# Substitutions in a minibinder against a Caulobacteraceae globin

The target was a globin from Caulobacteraceae.

Target sequence: MAADLIRQSLERLAERRGDPTPQVYARLFAARPEAEALFVGDRTWAARGEMLAQAFEALLDLAEGGDQGARLIAIERVNHEGLGVPPEVFADFFPVLADVVREGLGEGWTAEVAAAWGELTERAVTLAQG

Starting binder sequence: FEFFGNRIILSILSKKPRKNAKEHFKKAYKEITGENKIDDIDVSDEDDMEKFIDIVLEPEFKEKYMDWAEKQ

A model of the two together, with the target as the first chain:
């Protein structure tokens, strides 16, 4: 049930706003300006797009009760730390993503959708912090 | 976000993240395989950077790396 709300909200976001990658990273960089330097080589936005697509897949798996999404988030914490990105910066990605979904859905961000995203975000942040 | 096994993400790394990634994968590669294929990589050389990417994307390494990373 909660996983259906997450899936439907992502489908609706894509229908209403298309590719949300620019909005996600604009919001992240406003909160964490130091993170922008990591992407100066991503001139086509391909890396940022790939990272977001993987994040959505991990979050959907996590919401469905799977173990691969949780595993990926935990592994990505180690990967980001290896690049010099501390876990608290990595973890900020998930609340940023939830806010972009909220803004994109507008009236579609019902109490049930908000609760599902809030729980999912809390689980993802916990995994991202280690 | 994609773990280090993605060529697109690895290809965009600038100088400082490349050095961090080399040291990270040097440790992982030695612990997982016992080999030192990464030690001689010069990440400032674009040809060597392509070799680095090829090494970290080796299928056997990539699968074992995920198990290794999960335990860190």
């Amino acid at each position: 049930m909660a996983a259906d709300l997450i899936r439907q909200s992502l489908e609706r976001l894509a229908e209403r706003r298309g590719d949300p990658t620019p909005q996600v990273y604009a919001r992240l960089f406003a909160a964490r300006p130091e993170a922008e330097a990591l992407f100066v080589g991503d001139r086509t936005w391909a890396a940022r797009g790939e990272m977001l697509a993987q994040a959505f897949e991990a979050l959907l798996d996590l919401a469905e009760g799977g173990d691969q999404g949780a595993r990926l988030i935990a592994i990505e914490r180690v990967n980001h730390e290896g690049l010099g990105v501390p876990p608290e910066v990595f973890a900020d990605f998930f609340p940023v993503l939830a806010d972009v979904v909220r803004e994109g859905l507008g009236e579609g961000w019902t109490a049930e959708v908000a609760a599902a995203w809030g729980e999912l975000t809390e689980r993802a942040v916990t995994l991202a912090q280690g | 976000f994609e773990f280090f096994g993605n060529r697109i993400i690895l290809s965009i790394l600038s100088k400082k993240p490349r050095k961090n990634a080399k040291e990270h994968f040097k440790k992982a590669y030695k612990e997982i395989t016992g080999e030192n294929k990464i030690d001689d990589i010069d990440v400032s050389d674009e040809d060597d950077m392509e070799k680095f990417i090829d090494i970290v994307l080796e299928p056997e390494f990539k699968e074992k790396y995920m198990d290794w990373a999960e335990k860190q």

All structures and binding outcomes here came from prediction, and none was measured.

## F1R, A21N and H24M

This trio was a heavy loser for predicted binding. In the parent, the best design so far, F1 lay against target A55, E76, F90, F93 and F94. H24 met target V78 and G82, while A21 grazed target G82 and L83. The variant had no reliable pose, and no single substitution could be blamed.

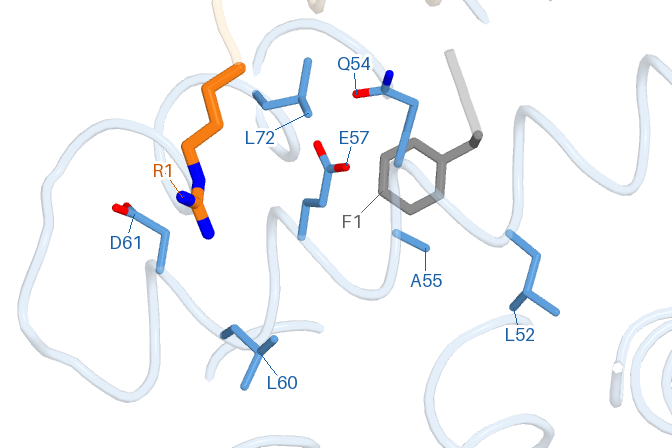
F1R is shown with target Q54, A55 and E57, with the old side chain gray, the new one orange and target residues blue. These views use one predicted model apiece and draw its polar contacts as dashes; the text follows the consensus of the predictions, so the two can differ.

## F4M

With F4M applied, predicted binding was greatly reduced. Binder F4, in helix 1, had no consistent target contact, so the contacts did not explain the loss. Its ring may have supported the binder's own fold.

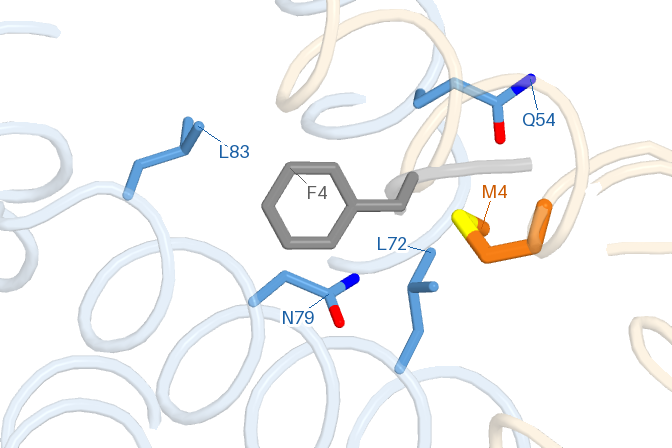
F4M is shown with target Q54, L72, N79 and L83.

## E70N

Introducing E70N sharply lowered the predicted affinity. E70, in binder helix 4, had rested against target R71 and formed a salt bridge with it. Asparagine is shorter and uncharged, and losing that pairing probably left the binder poorly anchored.

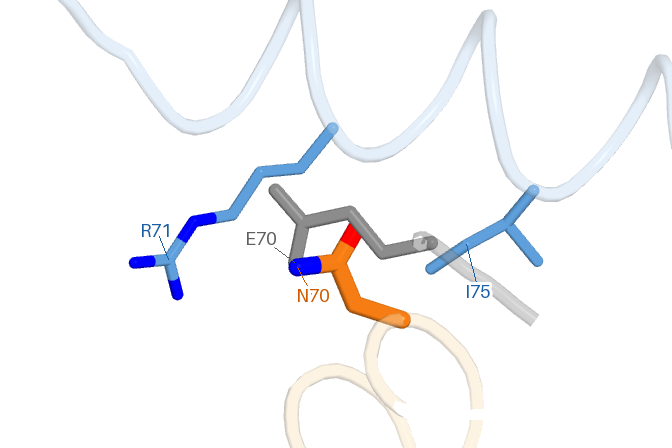
E70N is shown with target R71 and I75.

## F1D

F1D was a winner for predicted binding and became the parent. The binder's N-terminal F1 had contacted target A55, E76, F90, F93 and F94, whereas D1 made no lasting contact. An extensive, largely hydrophobic contact was therefore dispensable. Perhaps releasing the terminus let the rest of the binder sit better.

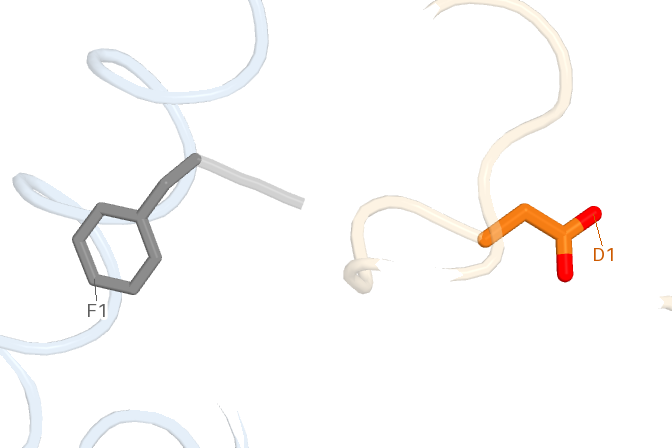
F1D is shown, with no target residue near enough to draw.

## I9N, M66L and Q72Y

With these substitutions added to the F1D parent, modelled binding fell steeply. I9 in helix 1 had touched target A47 and M51, M66 in helix 4 target R71 and I75, and the terminal Q72 target V78. Putting polar asparagine on a nonpolar patch was one plausible cause, though it was not isolated.

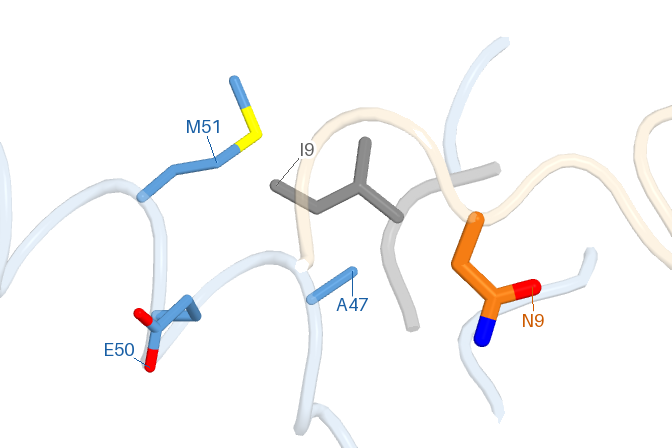
I9N is shown with target A47, E50 and M51.

## E70V

Introducing E70V greatly lowered the expected affinity. Valine offered nonpolar surface but could not reproduce the salt bridge to target R71. As with asparagine, no dependable pose emerged, suggesting that the binder needed the acid here.

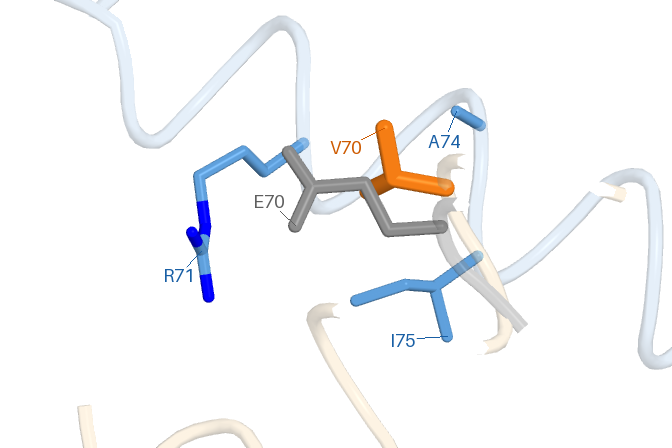
E70V is shown with target R71, A74 and I75.

## M66W

M66W lost badly on predicted binding. The binder's flexible methionine had fitted against target R71 and I75. Tryptophan is also hydrophobic, but its broad, rigid ring may have been too bulky for that space.

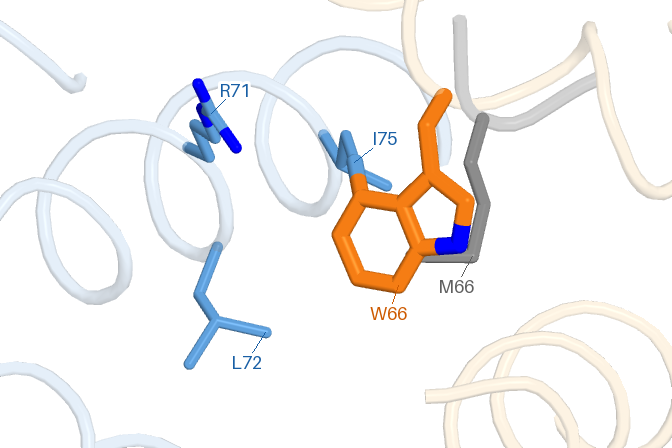
M66W is shown with target R71, L72 and I75.

## N20H

With N20H applied, computed binding was much weaker. N20, in binder helix 2, had leaned on target L83 and hydrogen-bonded to its backbone. Histidine can form hydrogen bonds too, but its larger ring probably could not match that geometry.

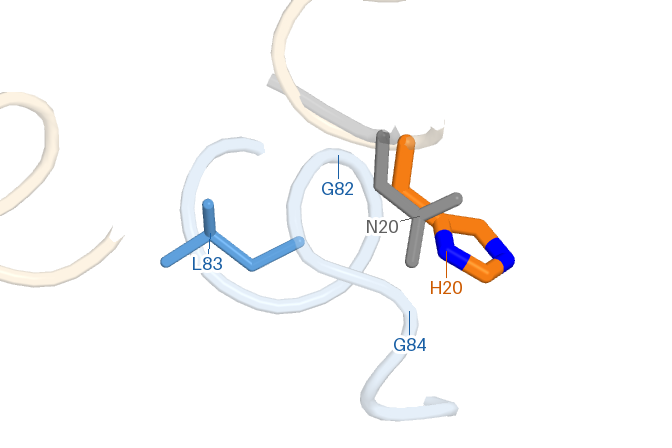
N20H is shown with target G82, L83 and G84.

## N20D

Introducing N20D cut the predicted affinity severely. Aspartate nearly preserved asparagine's shape, but added a negative charge and removed the side chain's hydrogen-bond donor. Together with N20H, this suggested that the backbone of target L83 needed a precisely placed donor.

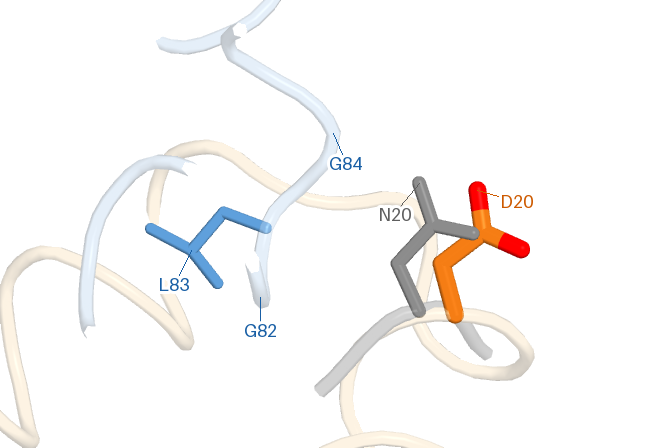
N20D is shown with target G82, L83 and G84.

## I12A

I12A was roughly neutral for predicted binding and was not carried forward. I12, in binder helix 1, had contacted target F39, G41, D42 and A47, of which alanine kept only D42. Meanwhile, binder S14 gained a hydrogen bond to the backbone of target A37, which may have offset the lost packing.

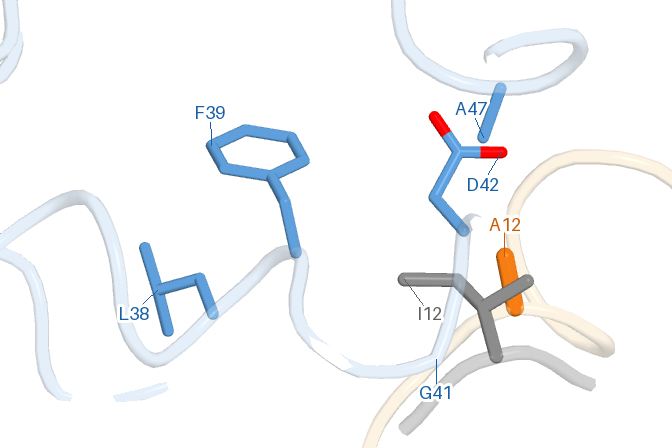
I12A is shown with target F39, G41, D42 and A47.

## E2K, L13A and A21Y

With these three applied, predicted binding dropped far below the parent's. E2 had made a backbone hydrogen bond with target Q54, loop residue L13 had rested on target L83, and A21 had skimmed target G82 and L83. Charge reversal, lost leucine packing or crowding by tyrosine could each have contributed.

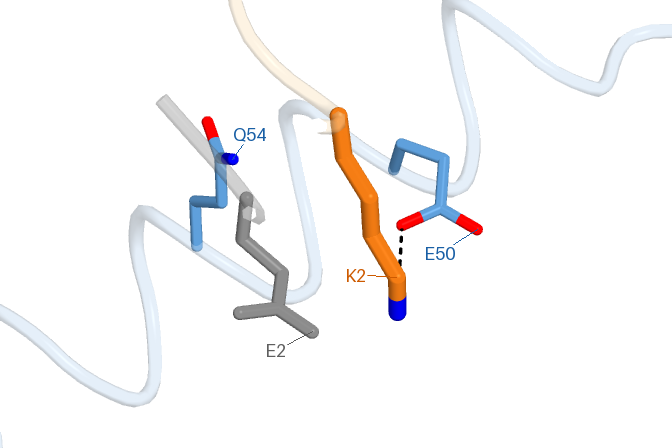
E2K is shown with target E50 and Q54.

## E70Q

Introducing E70Q lowered the modelled affinity drastically. Glutamine retained glutamate's length and approximate shape without its charge. This was the cleanest evidence that the salt bridge to target R71 mattered beyond simple packing.

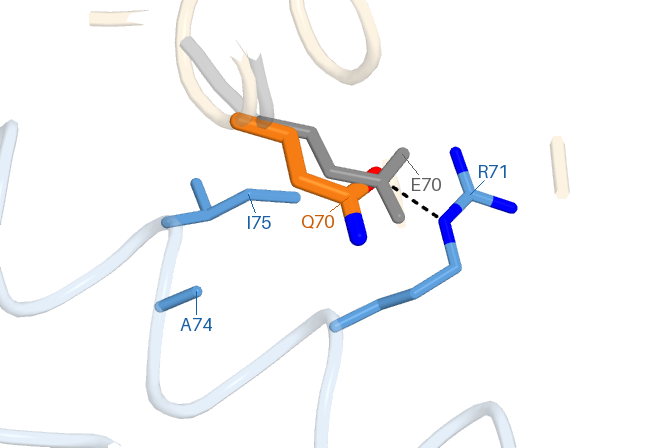
E70Q is shown with target R71, A74 and I75.

## H24Y, W68M and E70W

This combination was a major loser for predicted binding. H24 in helix 2 had lain against target V78 and G82, while W68 in helix 4 had only brushed that valine. Losing E70's salt bridge to target R71 might have sufficed, given the earlier variants, so little could be learned about the other two substitutions.

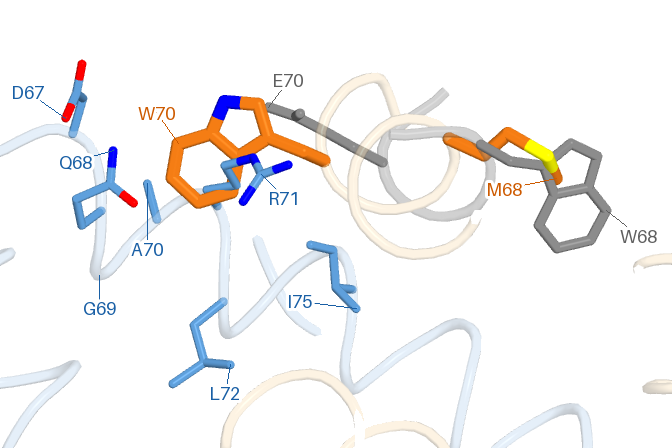
E70W and W68M are shown with target R71, L72 and I75.

## F3H, I12N and S14P

With these three applied, predicted binding was enhanced, and the variant became the parent, retaining F1D. In the binder's loop, S14 had made only glancing contact with target A37 and V40, whereas P14 settled against target L38 and V40. Proline may have supplied a nonpolar surface while stiffening the loop.

Helix 1 gave up contacts. F3 had grazed target Q54, L72 and E76, but H3 had no steady partner. N12 kept only target D42, as alanine had, and binder I8 lost its contact with target A47. The gain could not be assigned to any one substitution.

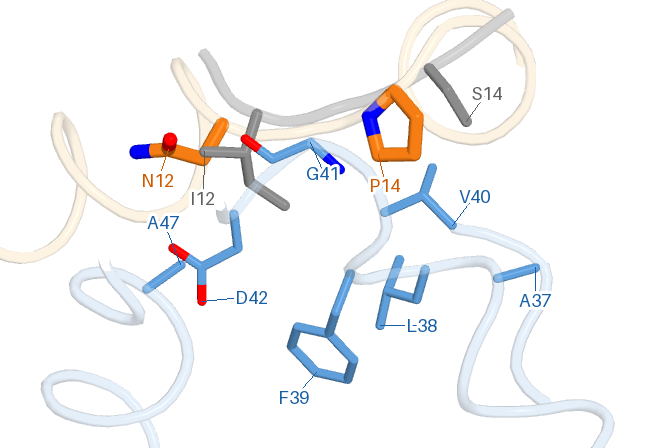
I12N and S14P are shown with target L38, V40 and D42.

## H3F, I8R and N12I

Introducing this set into the new parent greatly lowered its predicted affinity. H3, without a steady contact, and N12, against target D42, reverted to their earlier identities. I8 had rested on target A46, a small nonpolar residue that probably suited charged arginine poorly, although the reversions may also have cost something.

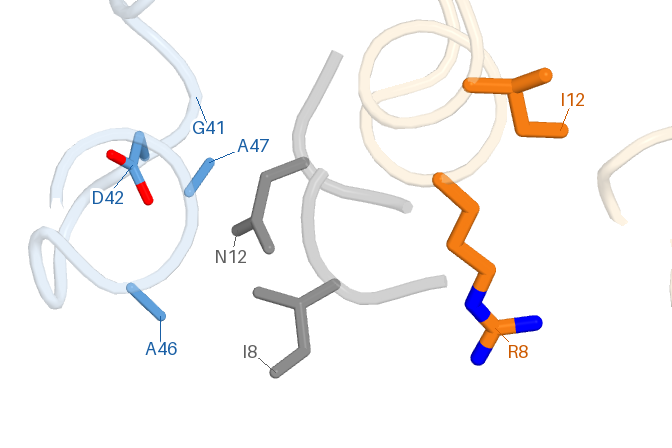
I8R and N12I are shown with target G41, D42, A46 and A47.

## I9W, M66Q and A69L

This variant lost by a wide margin on predicted binding. I9 had nestled against target A47, E50 and M51, M66 against target I75, and A69 against target I75 and V78. Larger side chains at binder positions 9 and 69 may have crowded the interface, while glutamine brought polarity to a hydrophobic contact.

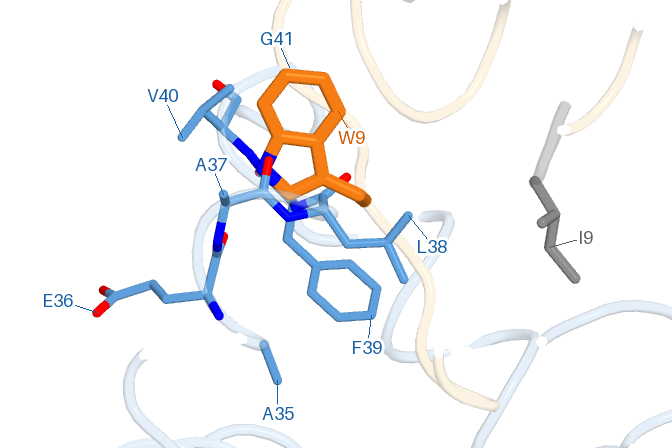
I9W is shown with target A37, L38, F39 and V40.

## H24N, A69E and E70D

With these substitutions applied, expected binding was far weaker. H24 had contacted target V78 and G82, A69 target I75 and V78, and E70 target R71 and I75. Aspartate kept the charge but may have been too short for the salt bridge. Alternatively, glutamate facing nonpolar residues or the loss of the histidine ring could have been responsible.

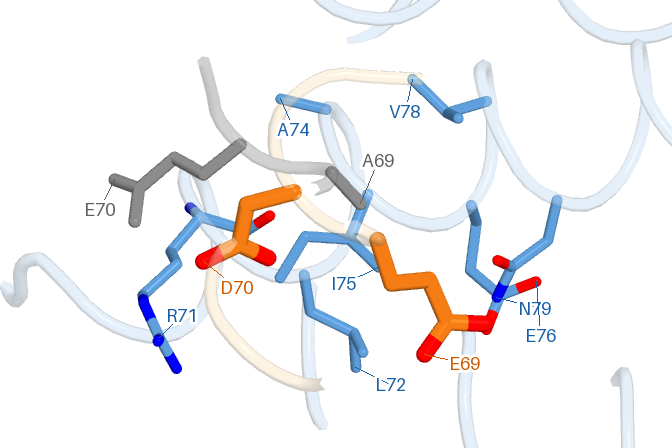
A69E and E70D are shown with target R71, I75 and V78.

## I8N, I9V and N12D

Introducing these helix 1 substitutions sharply lowered the computed affinity. I8 had met target A46, and I9 target A47, E50 and M51, so replacing both probably weakened nonpolar packing. N12 had touched target D42, which might have repelled an aspartate. No trustworthy pose was available to separate these explanations.

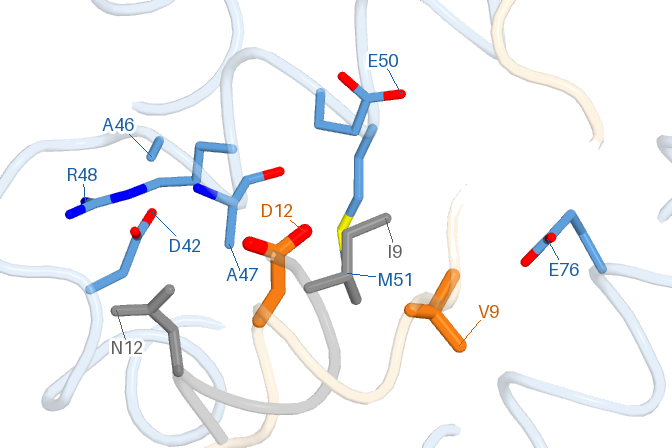
I9V and N12D are shown with target D42, A47, E50 and M51.

## The final design and what the predictions favored

The best design carried F1D, F3H, I12N and S14P. It was predicted to bind far better than the start, and its interface was modelled with confidence.

Final binder sequence: DEHFGNRIILSNLPKKPRKNAKEHFKKAYKEITGENKIDDIDVSDEDDMEKFIDIVLEPEFKEKYMDWAEKQ

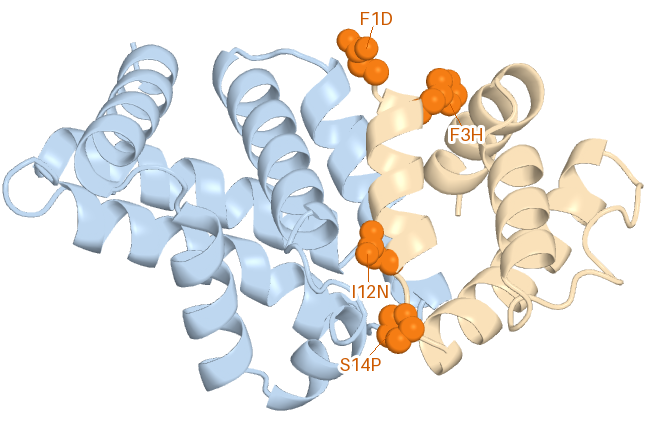
The whole final complex is shown with the target pale blue, the binder pale orange and side chains that differ from the start as orange spheres.

The predictions most clearly favored two polar anchors on the binder: glutamate at 70, paired with target R71, and asparagine at 20, hydrogen-bonded to the backbone of target L83. Even close analogues fared badly. Binder D67 also formed a salt bridge with target R71, while binder N6 and Y65 hydrogen-bonded to target Q54 and N79, respectively, but these three were never varied.

Around the anchors, the favored packing was largely nonpolar. Flexible M66 and small A69 covered target I75, H24 met target V78 and G82, and I8 and I9 lay along target A46, A47 and M51. L13 met target L83, and P14 and P17 met target L38. Of these binder positions, only 66 was tested alone, so the other preferences remained tentative.

Aspartate was preferred to phenylalanine at binder position 1, and position 12 tolerated a smaller side chain. The predictions argued against neutralizing E70, replacing N20, putting a bulky ring at 66, or assuming that a residue without steady target contacts, such as F4, was free to change.